# Side-chain replacements in a nanobody against a Streptomyces DUF1918 protein

The site posed a problem of mixed chemistry. It combined a helix bearing acidic and polar side chains with strands bearing aromatic rings and an arginine, so a binder had to cover greasy surface while accommodating charged groups nearby. The target was a DUF1918 domain-containing protein from Streptomyces, possibly a single domain of it, and the binder was a 115-residue nanobody. All structures and binding outcomes below came from computation, and none from experiment.

Target sequence: MATDGIRSRITVDGEEFEVVQPPDSPGSYELTWVSGRDPQYGFAFRTHPPAPLGRAELEETVRDFLAQVDPATGYIE

Starting nanobody: QVQLQESGGGLVQPGGSLRLSCAASGSSLPPTFMGWYRQPPGKQREWVATILRYGGEIYADSVKGRFAISRDNAKNTVYLQMNDLKPEDTAVYYCNANRNSSKSWGQGTQVTVSS

Computed backbone of the complex, before any changes:
Amino acid sequence: MATDGIRSRITVDGEEFEVVQPPDSPGSYELTWVSGRDPQYGFAFRTHPPAPLGRAELEETVRDFLAQVDPATGYIE
Amino acid sequence: QVQLQESGGGLVQPGGSLRLSCAASGSSLPPTFMGWYRQPPGKQREWVATILRYGGEIYADSVKGRFAISRDNAKNTVYLQMNDLKPEDTAVYYCNANRNSSKSWGQGTQVTVSS
């Protein structure tokens, strides 16, 4: 379990995310917003078609997520 | 600025399905991401689903497994397929689009789930 997939950390616009890419699932991403108000909050997504994102595309996806978050609550509402 | 037109709402029995459409026009640049929100009678607008620019889909817990968001880039249209509809899904559904730091909203389409 801890040895499966790819685990990394990224910083986007000063916010830190833990990124997990499960094994055998190209284009699947599980992101935890560790610098957010709730450090267990985040999101998961899968590209369509299933294909890995480059670093720049992943960062843009994170920016899109952050743009939806209500800064007063720290959640998408 | 992007202009949005929702369609596909209506009256449906519980357990039924509807497909909402949101066509975007009026801009030379495509939206960075698009989403669906809904406003139930007498309640605040709540988020339903988002489709990200690279095809990622994010759903509210209340609709996971029942609703599917998709995009047709050739038509610049976003869809919300709603299956296994319940009376609590009754709401006005709004499409929104984000381009840079600008948000655009449609006028809404009514979905009513009632026997």

Numbering ran sequentially along each chain, without an antibody scheme. Every replacement was in the binder. Each mutant was made from, and compared with, the current lead, which was initially the starting nanobody.

## G56V+N98L

G56 in CDR2 only grazed target F45, R46 and T47, while N98 in CDR3 had no steady contact. Replacing both was predicted to be harmful. The mutant could not be placed reliably on the target, so neither new side chain could be blamed.

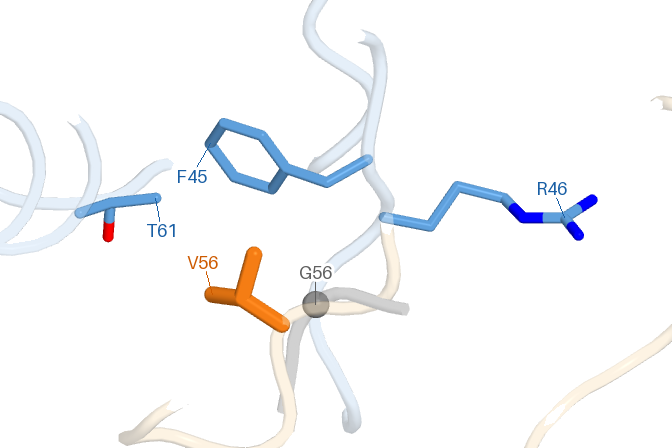
G56V near target F45, R46 and T61, with the old side chain gray, the new one orange and target residues blue. Only one of the repeated predictions is pictured each time, with dashes for its possible hydrogen bonds; the text goes by what most predictions agree on, which may be fewer bonds.

## Y54K+G56V

Y54 in CDR2 lay against target L53, E57 and E60 and hydrogen-bonded to E60; G56 skimmed the strand. This mutant was inferior by the score. Lysine might have complemented the nearby acids, but no dependable binding mode emerged in this background.

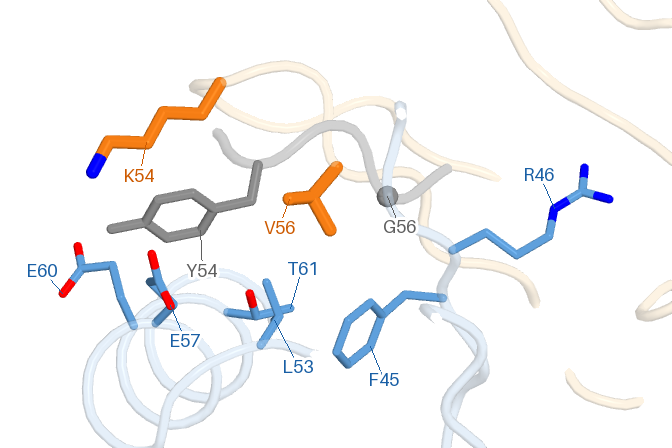
Y54K and G56V with target F45, R46, E57 and E60.

## F33N+I58T

F33 in CDR1 rested on target helix residues D64, A67 and Q68, and I58 in CDR2 met target F43. The modelled interaction got weaker. Placement became uncertain, plausibly because both replacements traded hydrophobic surface for smaller polar groups.

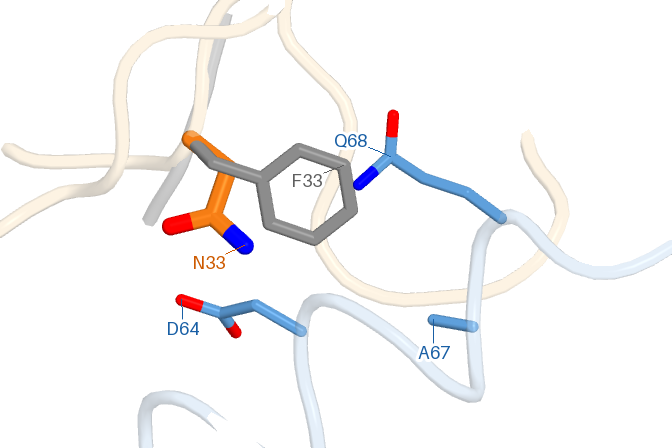
F33N, laid onto the earlier pose, beside target D64, A67 and Q68.

## T50S+Y54T

T50 in CDR2 touched and hydrogen-bonded to target Q68, while Y54 bonded to target E60. The pair was predicted to be harmful. No clear pose resulted; both positions kept a hydroxyl, but the loss of a methyl group or a ring may have mattered.

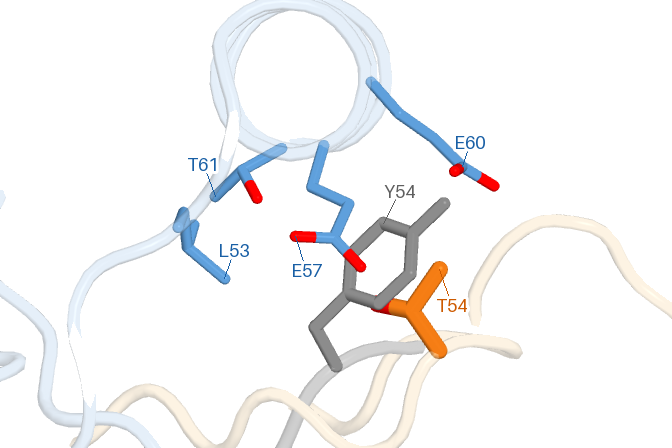
Y54T near target L53, E57, E60 and T61.

## I58M+S102E

I58 contacted target F43, and S102 in CDR3 had no stable partner. The mutant was superior by the score and became the current lead. M58 still met F43, and E102 made no steady contact. Flexible methionine may have fitted the ring better, but the contacts did not explain the gain or separate the replacements.

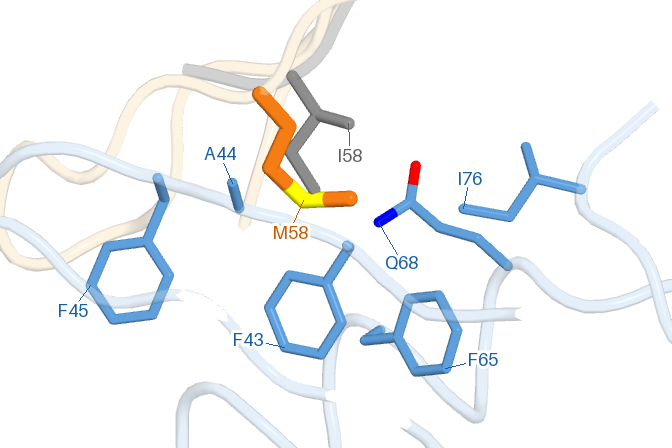
I58M among target F43, F45, F65, Q68 and I76.

## F33L+Y54H

F33 covered target D64, A67 and Q68; Y54 lay on target E57 and E60, hydrogen-bonding to the latter. With both replaced, the modelled interaction weakened. L33 lost A67, and H54 scarcely reached either glutamate, suggesting that the shorter side chains covered too little.

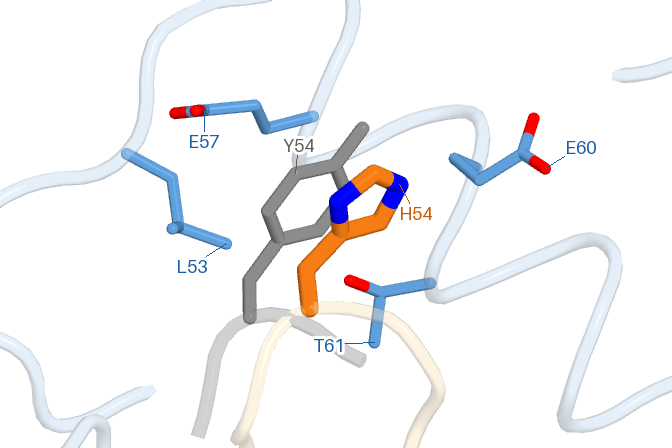
Y54H near target L53, E57, E60 and T61.

## F33L

Here only F33, the ring on target D64, A67 and Q68, was replaced. The change was predicted to be harmful. The complex had no well-defined arrangement, which suggested that leucine, although hydrophobic, could not stand in for a broad aromatic face.

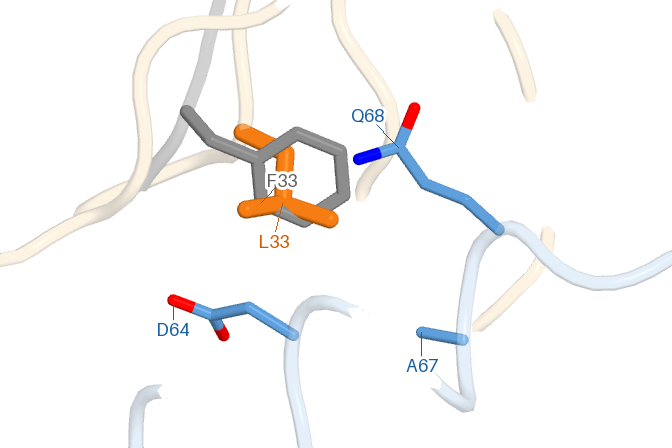
F33L beside target D64, A67 and Q68.

## F33L+N98L

This mutant replaced the helix-facing F33 together with N98, which lacked a steady contact. It was predicted to be harmless, roughly matching the current lead, which was retained. L33 kept only target D64, but L98 took over A67 and Q68. Binder R53 gained packing on target D64, while L52 left target T61 and Y54 lost its hydrogen bond. Compared with F33L alone, N98L appeared to compensate by covering the vacated surface.

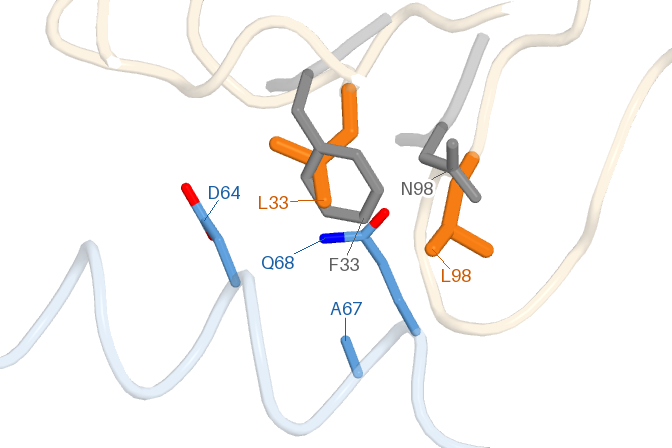
F33L and N98L with target D64, A67 and Q68.

## G56H+E57R

G56 brushed the target strand, and binder E57 in CDR2 shared a backbone hydrogen bond with target R46. The modelled interaction became much weaker. No reliable pose remained. Histidine may have crowded the strand, or the new arginine may have repelled R46.

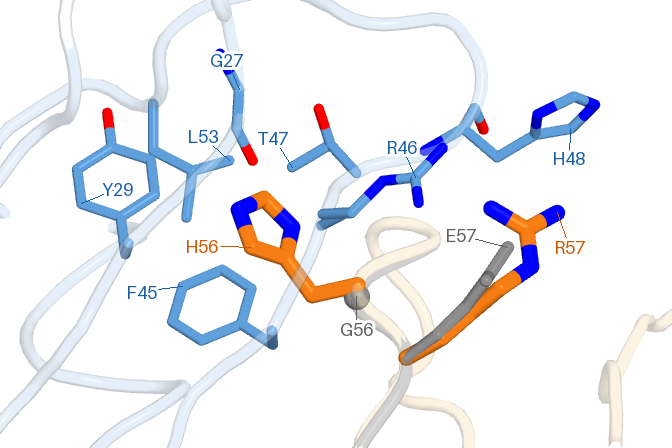
G56H and E57R, laid onto the earlier pose, near target F45, R46, T47 and H48.

## F33L+L52V

F33 sat on target D64, A67 and Q68, and L52 in CDR2 touched target T61. The mutant was far inferior by the score. Its placement was uncertain, and because the drop exceeded that of F33L alone, valine seemed to add to the damage in this background.

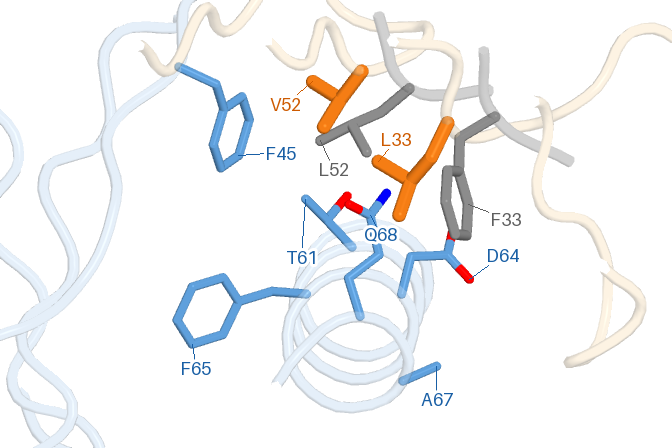
F33L and L52V near target T61, D64, A67 and Q68.

## F33N

The ring lying on target D64, A67 and Q68 gave way to asparagine. This was predicted to be very harmful. No convincing complex formed in the model; asparagine, lacking both the size and the hydrophobicity of phenylalanine, probably left the helix poorly covered.

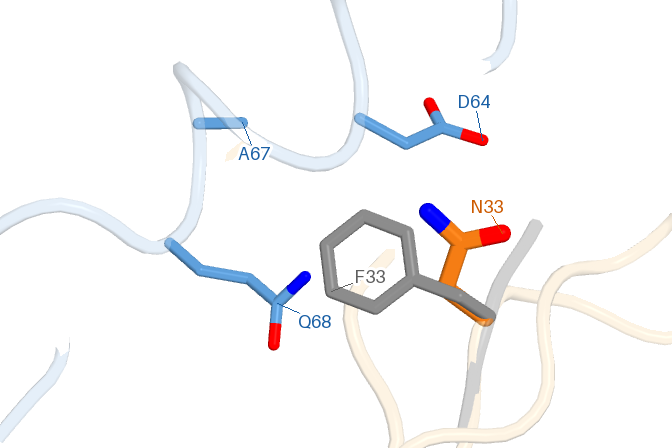
F33N, laid onto the earlier pose, with target D64, A67 and Q68.

## P30S

P30 in CDR1 made no lasting contact with the target. Its replacement was predicted to be harmless, and the current lead stayed. S30 also found no partner, and although Y54 lost its hydrogen bond to target E60, that loss had no evident cost.

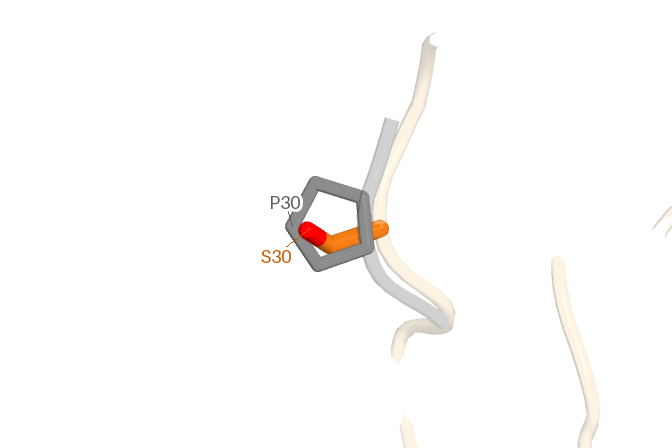
P30S, with no target residue close enough to draw.

## F33L+K103R

F33 lay across target D64, A67 and Q68, whereas K103 in CDR3 had no steady contact. The modelled interaction got weaker. As with F33L alone, the pose was unresolved, so the conservative change to arginine offered no apparent rescue.

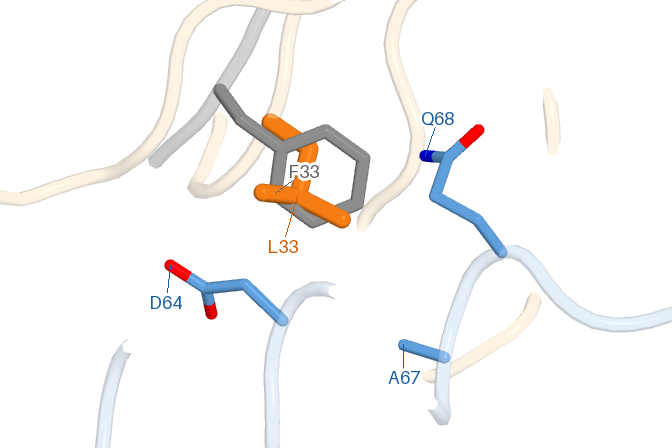
F33L near target D64, A67 and Q68.

## Y54K+G56V+N100G

Y54 touched target E57 and hydrogen-bonded to target E60, G56 grazed the strand, and N100 in CDR3 had no stable partner. The combination was predicted to be helpful and became the current lead.

The pose shifted. K54 formed salt bridges with target E60 and D64, V56 settled on target F45, and G100 made no steady contact. Binder W47 gained target F43, and L52 and M58 gained target D64, while F33 lost D64 and A67 and L52 lost T61. Charge pairing and new hydrophobic contact plausibly contributed. However, Y54K+G56V had been inferior on the starting nanobody, so the benefit apparently depended on N100G, the inherited I58M+S102E, or both.

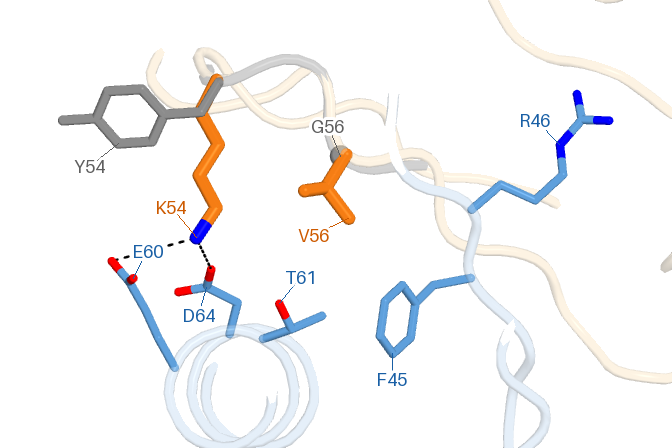
Y54K and G56V with target F45, R46, E60 and D64, the old binder laid onto the new pose.

## L52T

In the shifted pose, L52 pressed against target D64. With threonine there, the modelled interaction became much stronger, and this mutant became the current lead. T52 kept that contact and F33 regained target D64 and A67, although K54 lost its salt bridge to D64. A compact polar side chain probably suited the carboxylate better than leucine and let the ring return to the helix.

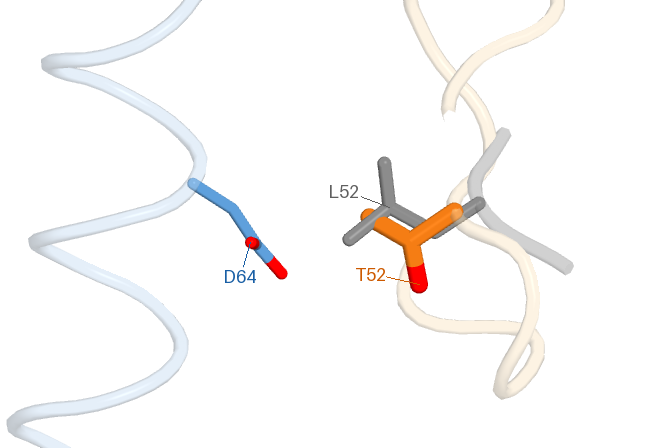
L52T beside target D64.

## S28L

S28 in CDR1 had no steady contact. The mutant was level with the current lead by the score and was not carried forward. L28 did not engage the target either, so its hydrophobic surface presumably had nothing to cover.

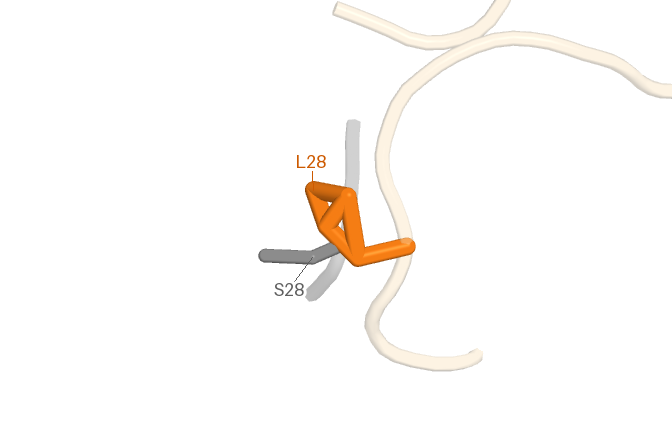
S28L, with no target residue near enough to draw.

## F33L+K54H+V56I

F33 covered target D64, A67 and Q68, K54 paired with target E60, and V56 rested on target F45. The modelled interaction weakened sharply. L33 kept only Q68 and H54 had no steady partner, while I56 touched target T47 as well as F45. The lost helix coverage and salt bridge probably outweighed that addition, though their shares could not be separated.

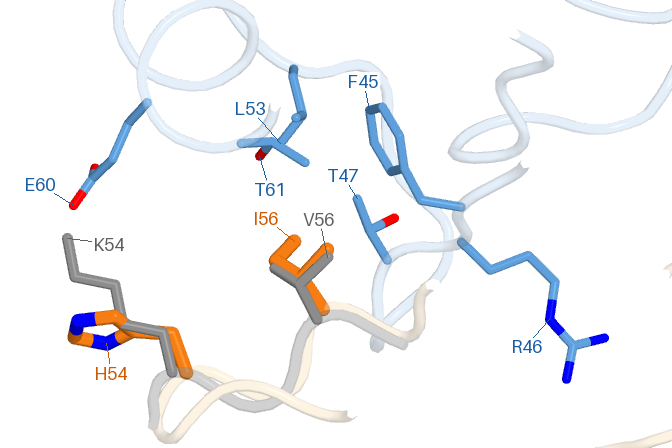
K54H and V56I near target F45, T47 and E60.

## T52A+Y59M

T52 contacted target D64. Y59 in CDR2 made a backbone hydrogen bond with target A44 and both lay against and hydrogen-bonded to target R46. The mutant was far inferior by the score. A52 hardly reached D64, and M59 kept only the backbone bond. Binder E57 gained packing on R46, but M58 lost its contact with target T61. Either the shortened side chain or the missing phenol could have been responsible.

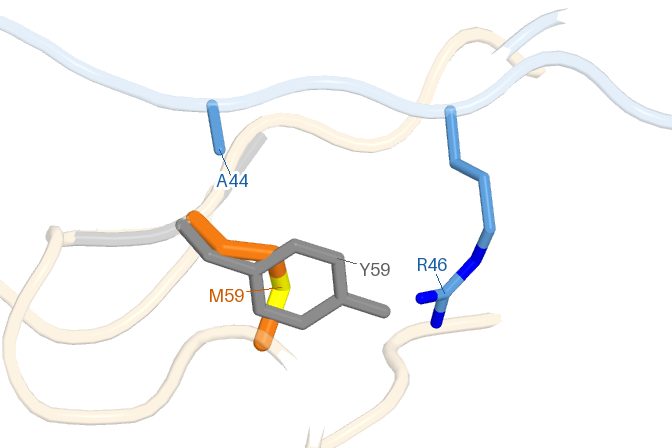
Y59M beside target A44 and R46.

## T52E

T52, lying against target D64, was replaced with glutamate. The change was predicted to be very harmful. E52 put a negative charge close to D64, while F33 lost target A67 and M58 lost target T61. Repulsion between the carboxylates most likely disturbed the fit along the helix.

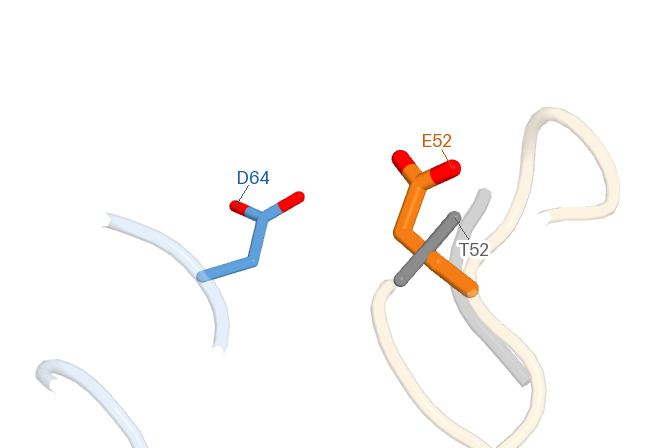
T52E next to target D64.

## The resulting design

The best design carried L52T, Y54K, G56V, I58M, N100G and S102E. It was far superior to the starting nanobody by the score, and its interface was predicted with confidence.

Final nanobody: QVQLQESGGGLVQPGGSLRLSCAASGSSLPPTFMGWYRQPPGKQREWVATITRKGVEMYADSVKGRFAISRDNAKNTVYLQMNDLKPEDTAVYYCNANRGSEKSWGQGTQVTVSS

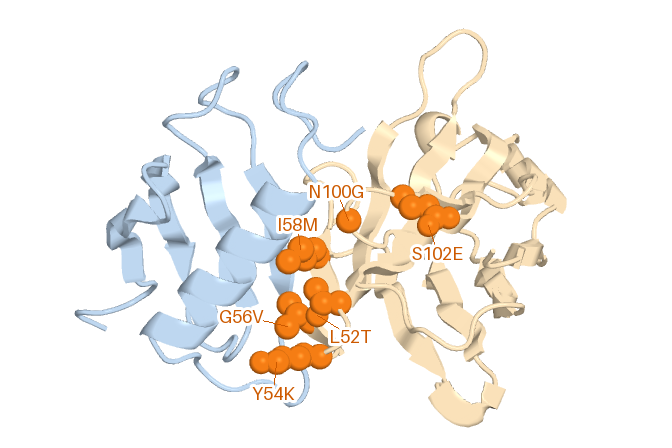
The whole final complex, with the target pale blue, the binder pale orange and side chains that differ from the start as orange spheres.

## What the target asked of a binder

On the target helix, the predictions favored an aromatic ring at binder position 33 over D64, A67 and Q68, with binder T50 hydrogen-bonding to Q68. They favored compact, uncharged threonine at 52 against target D64 and, in the final background, lysine at 54 paired with target E60. Methionine at 58 spanned strand and helix, touching target F43, T61, D64 and F65.

Along the strands, the favored design placed hydrophobic V56 on target F45. Binder E57 and Y59 made backbone hydrogen bonds to target R46 and A44 respectively, and engaged R46 through a salt bridge and a phenol. Several supporting contacts were never tested in isolation: framework W47 on target F43 and I76, Y37 on target I76 and E77, K64 paired with target E30, and CDR3 K103 bonded to the backbone of target E77.

The predictions argued most clearly against an acid at 52 and against shrinking F33, unless another residue, such as L98, covered the vacated helix. Histidine at 54 or 56, arginine at 57, valine or alanine at 52 and methionine at 59 appeared only in inferior combinations and so warranted caution. Replacements at 28 and 30, away from the target, brought no predicted gain.